# Substitutions in a minibinder against Peroxiredoxin-2

A phenylalanine projecting from a helix marks this site on Peroxiredoxin-2, and the loops beside it offer more aromatic rings and several acidic side chains. A 70-residue minibinder was modelled against this surface, and each variant was compared with the current lead, the best design up to that point. Nothing was measured experimentally: all structures and outcomes are computational predictions.

Target sequence: MKPYEAWVKENKMASGNACIGKTAPDFQATAVVDGAFKQLKLSDYRGKYVVLFFYPLDFTFVCPTEIIAFSERAEEFRKLNCEVVGASVDSHFTHLAWINTPRKEGGLGQLNIPLVADLTHSIAADYGVLKEDEGIAYRGLFIIDNKGILRQITVNDLPVGRSVDETLRLVQAFQHTDKHGEVCPAGWSPGSDTIKPTVKDSKEYFSKQN

Starting binder sequence: SEAEAERMRTIRELIALLRSFVREMRRYIRRIKEAGGDERERARLRIRLYEAARRFIATSMVLIDVILAQ

Computed backbone of the complex, before any changes:
Amino acid sequence: MKPYEAWVKENKMASGNACIGKTAPDFQATAVVDGAFKQLKLSDYRGKYVVLFFYPLDFTFVCPTEIIAFSERAEEFRKLNCEVVGASVDSHFTHLAWINTPRKEGGLGQLNIPLVADLTHSIAADYGVLKEDEGIAYRGLFIIDNKGILRQITVNDLPVGRSVDETLRLVQAFQHTDKHGEVCPAGWSPGSDTIKPTVKDSKEYFSKQN
Amino acid sequence: SEAEAERMRTIRELIALLRSFVREMRRYIRRIKEAGGDERERARLRIRLYEAARRFIATSMVLIDVILAQ
């Protein structure tokens, strides 16, 4: 095997099995849902968009703000027929303990989204976000459409959280293009102009910009 | 009963989880000692140690609740 090909293979395998345009890796694991332990299977979400996001560890001093932000705005996603699901390598018992801890004490409080226990680390590994030297997840966020196809990936290093507004924007943009077949240009927001994906029709959009 | 058997399984799982947090804290203490003069790494590891301790304490409260439940 040539050196370039070995490098490509080694790096591709380190990114896991989550590829844009392909079926997102399925899983079944225990989750905390409305304060109770339930089995959660990703493929049960067919018919809905899913935002699956990973965070490094329960009871960190920084992580609660991001999880709380997605939880507080879960209804905005539900109005778009989209469910938000969080995951870390911690057990469902630790998830429950964190949820039962008041926010003023560094806890999550009650949540409006499930937390998945990735106890074997296989979910983080399949999604290419496992930091193997520490056995924790990078801050990965994955938008999975109603057919189970992975449409968008964000991965941040440990110190930087994700934006709920940007996630909502992307879900809406993908749903718009799914429904209308149009292209959302850079920085598109709901209600903005789009580009029809033909040469003739695209000229209409570009002439308005000038 | 099935309910009592499940409760006992939950207690055993919680004890195993608490033991794993003790092992985790021991690993961080060892790594802090081994980090030498790398103060950024020592500070990072100290934060991880405190976070593991928080998980241990909070999970202990879950265990107590399960033990005291009827």

In the starting model, T10, E13, L14 and L17 on the binder's first helix gathered around target F93. The second helix ran along the target loop from D58 to F61, reaching target E134 at one end of the interface and target A97 at the other.

1. R54Y+R55F replaced neighboring arginines on the second helix with aromatic residues. Binder R54 had hydrogen-bonded to the backbone of target F59 and G106 and lain against F59 and F61. Binder R55 had formed a salt bridge with target D90, bonded to the D58 backbone and contacted D58, F59 and T94. Per the model, the pair probably impaired recognition severely. The binder could no longer be placed reliably on the target. Lost polar interactions are a plausible cause, but a double substitution cannot show which position mattered.

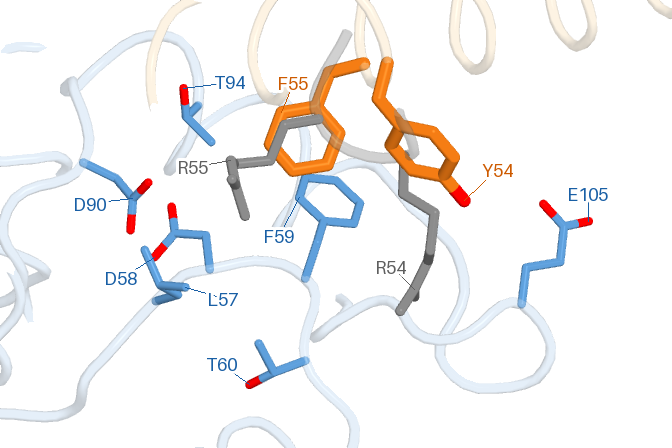
R54Y+R55F near target D58, F59, D90 and T94, with old side chains in gray, new ones in orange and target residues in blue. Throughout, dashed lines are the polar contacts of just the one model drawn; some don't hold up in repeat predictions, and the text doesn't count them.

2. F21D put a carboxylate on the first helix, in place of a ring that had only grazed target T94. The mutant looked like a large step backward in predicted binding, and no dependable binding mode emerged. So slight a contact hardly explains this. Binder F21 may help the helices pack together, and a charge in such a sheltered position would be costly.

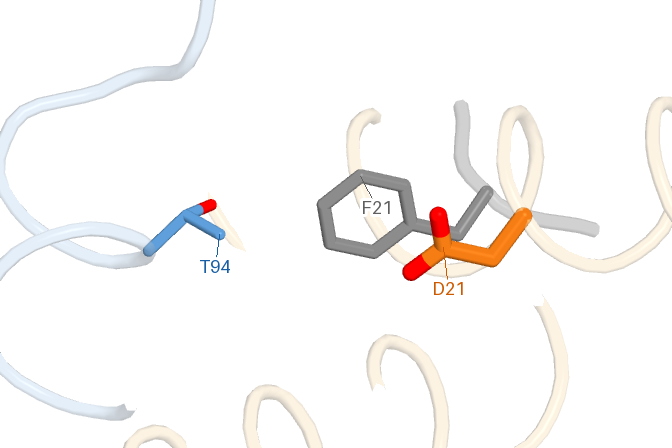
F21D on the binder, with target T94.

3. R55E reversed the charge of the arginine that had paired with target D90 and bonded to the D58 backbone. With R55E in place, the binder was predicted to fall far short of the current lead, and its position on the target became uncertain. Glutamate would face two aspartates here, so an attraction probably turned into a repulsion.

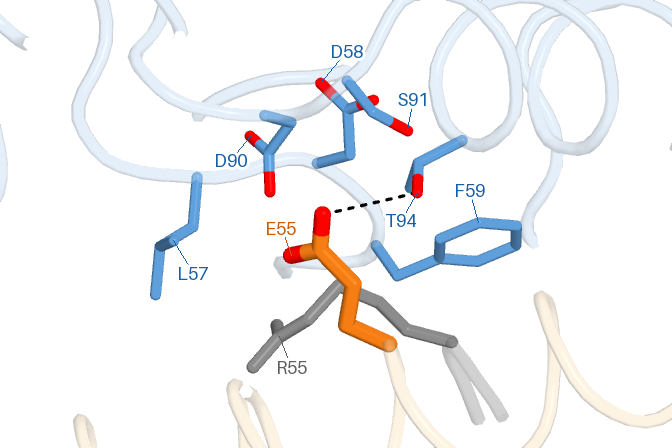
R55E among target D58, F59, D90 and T94.

4. R55L exchanged the same arginine, which had also rested against target F59 and T94, for an uncharged hydrophobic residue. This variant was computed to bind much worse, and it gave no trustworthy arrangement of the complex. Leucine brings no charge repulsion, so the result suggests that the position needs arginine's reach and its pairing with target D90, and that nonpolar contact alone is insufficient.

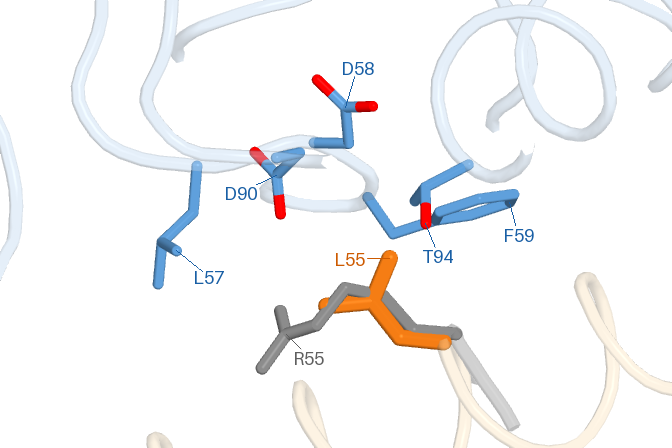
R55L beside target L57, D58, F59, D90 and T94.

5. F21L+E51W altered both helices. Binder F21 had brushed target T94, while E51 had contacted target T60 and F61 and hydrogen-bonded to the F61 backbone. The prediction read as a loss for binding. L21 made no lasting target contact, and W51 touched only T60. Binder R54 lost its F61 contact and G106 bond, and R55 lost its D58 bond, although R55 gained contact with target L57 and binder V62 with F93. The bulky indole may have disturbed the nearby arginines, but its effect cannot be separated from that of F21L.

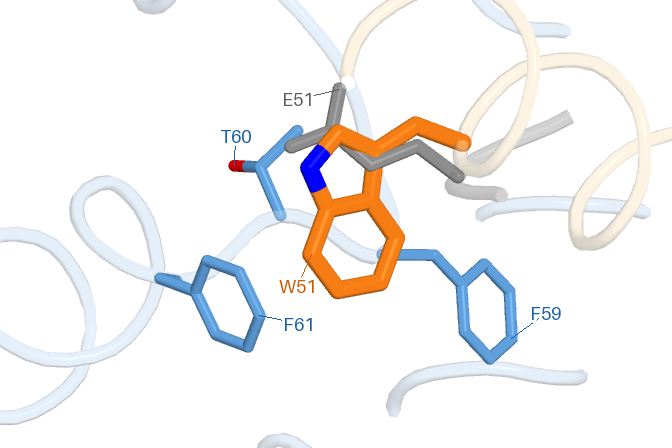
E51W next to target F59, T60 and F61.

6. R54V+V62R removed the arginine that had bonded to the backbone of target F59 and G106, and introduced another where valine had met target A97. The variant was expected to leave the binder far less able to bind. With no reliable complex to inspect, the cause remained open. Valine may be too short to reach the loops from position 54, arginine may be too large beside A97, or both.

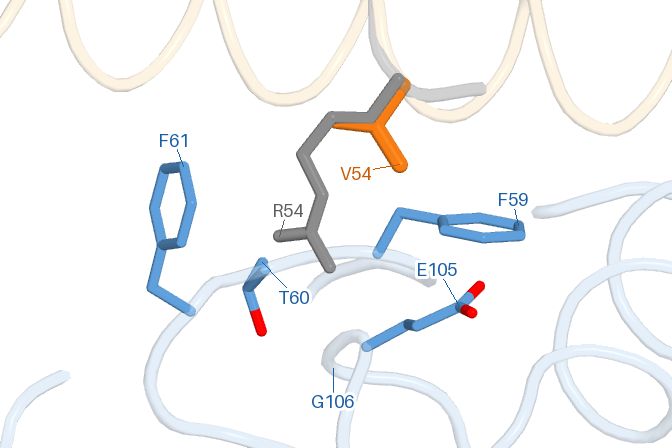
R54V laid onto the earlier design's pose, with target F59, F61, E105 and G106.

7. L14I swapped a first-helix leucine that had leaned on target F93 for its isomer. According to the model, this probably enhanced recognition of the target. I14 kept the F93 contact, and binder T59 gained a hydrogen bond to target T94. Branching closer to the backbone may have changed how the helices settled around the ring. L14I was carried forward.

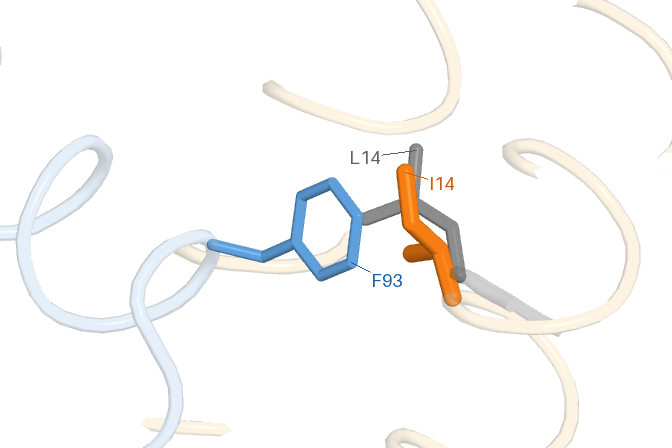
L14I against target F93.

8. R44E+E51A reversed the charge of binder R44, a salt-bridge partner of target E134, and trimmed E51, which had engaged target T60 and F61. In the prediction, this looked like a major setback. E44 only skimmed target L158, and A51 retained just T60. Binder I47 and Y50 both lost target F61, and R55 lost its D58 bond. New interactions, including a salt bridge from binder R31 to E134, did not compensate. Repulsion near E134 and looser packing around F61 could both have contributed.

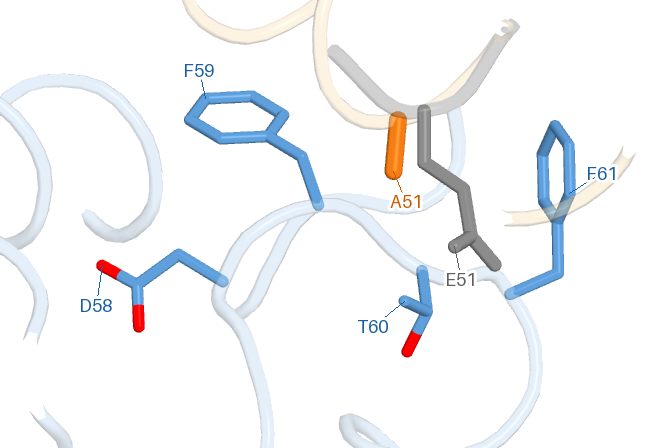
E51A alongside target D58, F59, T60 and F61.

9. T59N changed the second-helix threonine that had hydrogen-bonded to target T94. With asparagine in place, the binder roughly matched the current lead in predicted binding. N59 preserved the bond and also nestled against T94, while binder V62 lost contact with target A97. The gain and loss may have cancelled, and either small polar residue appeared to serve. The current lead kept T59.

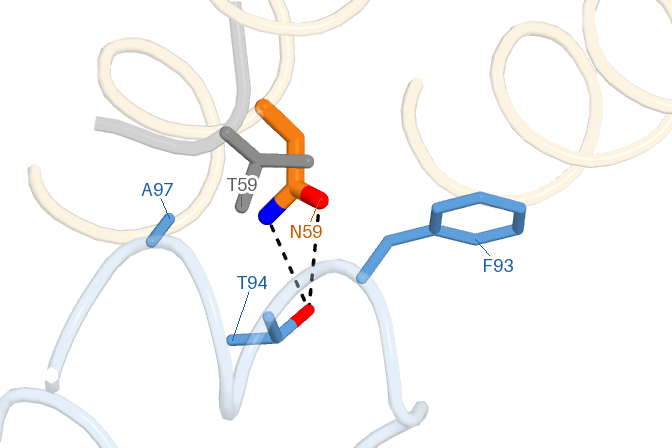
T59N with target F93, T94 and A97.

10. Y28F+A58L removed the hydroxyl from binder Y28, which had made marginal contact with target E134, and enlarged A58, which had sat against target F59. The variant was predicted to bind far worse and could not be positioned with confidence. An alanine that already touches a ring may leave no room for leucine, although Y28F could share the responsibility.

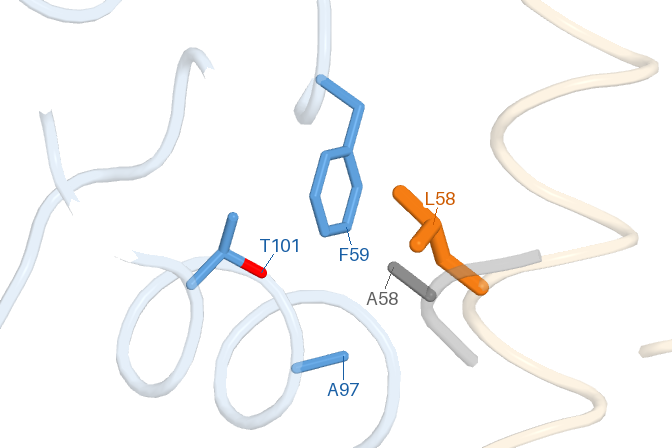
A58L near target F59, A97 and T101.

11. F21T placed a small polar residue where the binder's ring had lightly touched target T94. As modelled, it amounted to a loss for binding. T21 had no persistent target contact and the other interactions were unchanged, so the contacts do not explain the result. Together with F21D, it suggests that this position prefers a hydrophobic side chain, perhaps to support the binder's fold.

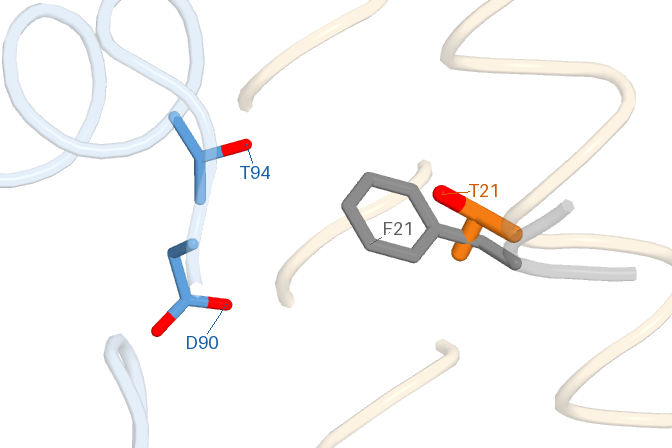
F21T with target D90 and T94.

12. R54W replaced the arginine that, in the current lead, had lain against target F59 and bonded to the backbone of F59 and G106. The binder was expected to remain about as able to bind. W54 gave up those bonds but covered target F59, F61 and G106, while binder I47 lost F61. Broad ring contact apparently made up for the polar interactions, so position 54 did not seem to require a charge. The substitution was not kept.

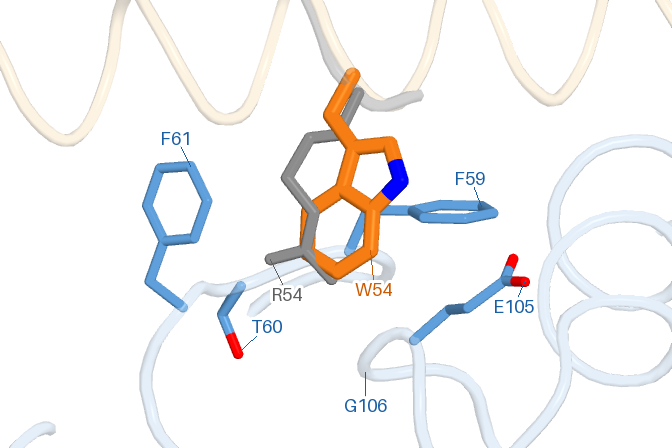
R54W among target F59, F61, E105 and G106.

13. L17V shortened a first-helix residue that had contacted target S91 and F93. Per the model, it probably improved recognition. V17 touched only F93, but binder T59 now pressed against target F93 and T94, and binder Y28 hydrogen-bonded to E134. Binder T10 lost F93, and R54 lost its G106 bond. The smaller side chain may have let the second helix sit closer to the target's helix. L17V joined L14I in the current lead.

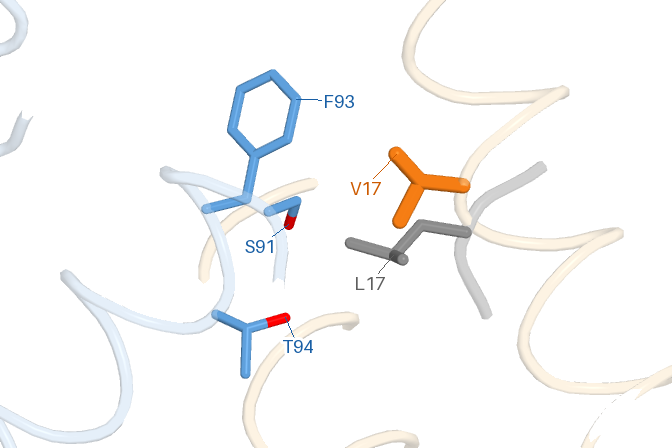
L17V beside target S91, F93 and T94.

14. F21I+E51I put isoleucine at two binder positions, where F21 had grazed target T94 and E51 had contacted T60 and F61 and bonded to the F61 backbone. The mutant looked like an improvement in predicted binding. I21 had no stable target contact, and I51 rested on T60. Binder T10 regained F93, while V17 lost F93, I47 lost F61 and R55 lost target L57. These contacts do not readily explain the gain. Isoleucine may have kept position 21 hydrophobic while removing a negative charge near an acidic loop at position 51, fitting there better than tryptophan or alanine. Neither substitution was tested alone, and both were carried forward.

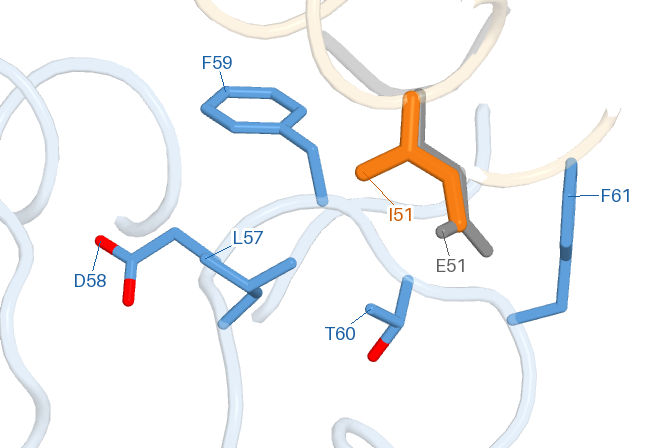
E51I along the target loop from L57 to F61.

15. E13Y+R44Y introduced tyrosines where binder E13 had touched target F93 and R44 had formed a salt bridge with E134. With both in place, the binder was predicted to underperform the current lead by a wide margin. Y13 spread across target H92, F93 and L119, and Y44 contacted and hydrogen-bonded to E134. A neutral hydrogen bond may have been a poor replacement for the charge pair, though Y13 could also have been unfavorable despite its wider contact.

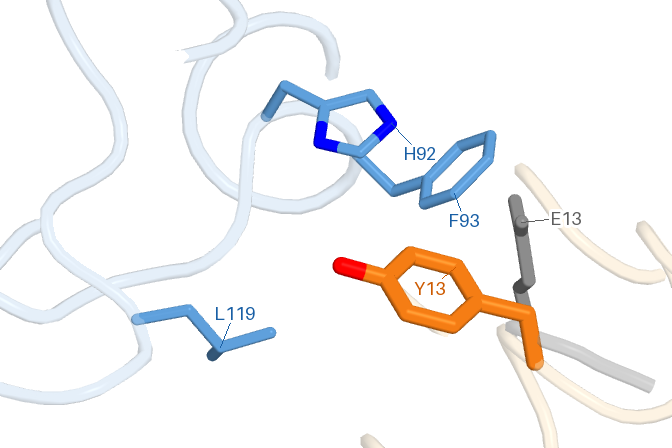
E13Y with target H92, F93 and L119.

The best design overall came from variant 14 and carried L14I+L17V+F21I+E51I. It was predicted to bind far better than the starting design, and its interface was modelled with confidence.

Final binder sequence: SEAEAERMRTIREIIAVLRSIVREMRRYIRRIKEAGGDERERARLRIRLYIAARRFIATSMVLIDVILAQ

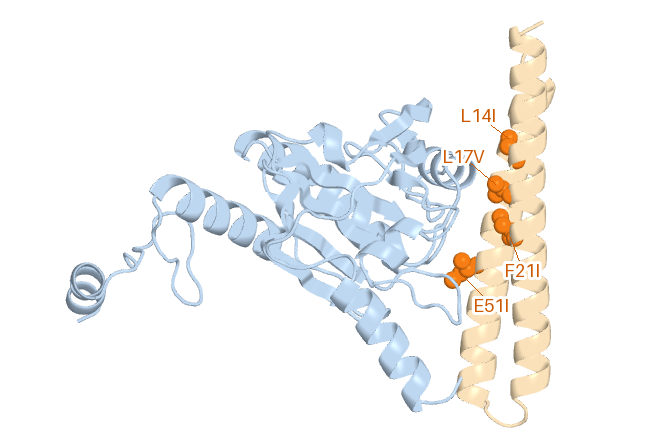
The final complex, with the target in pale blue, the binder in pale orange and the side chains changed by L14I+L17V+F21I+E51I as orange spheres.

The predictions favor a binder that surrounds target F93 with T10, E13, I14 and V62 and keeps a compact valine at position 17, which met target S91 in the final model. A small polar residue at binder position 59 supplies a hydrogen bond to target T94. Along the target's aromatic loop, binder Y50 meets F61, I51 meets T60 and A58 meets F59, while position 54 suits a large side chain, either arginine or tryptophan. Position 21 appears to need a hydrophobic residue despite having little target contact, and isoleucine there was favored together with I51.

The target's acidic residues call for positive partners: most clearly binder R55 at D90, and probably R44 and R48 at E134. The predictions argue against replacing R55 or making position 21 polar. Less certainly, since the evidence came from paired substitutions, they also disfavor removing R44, shortening residue 54, and placing bulky side chains at positions 51, 58 or 62.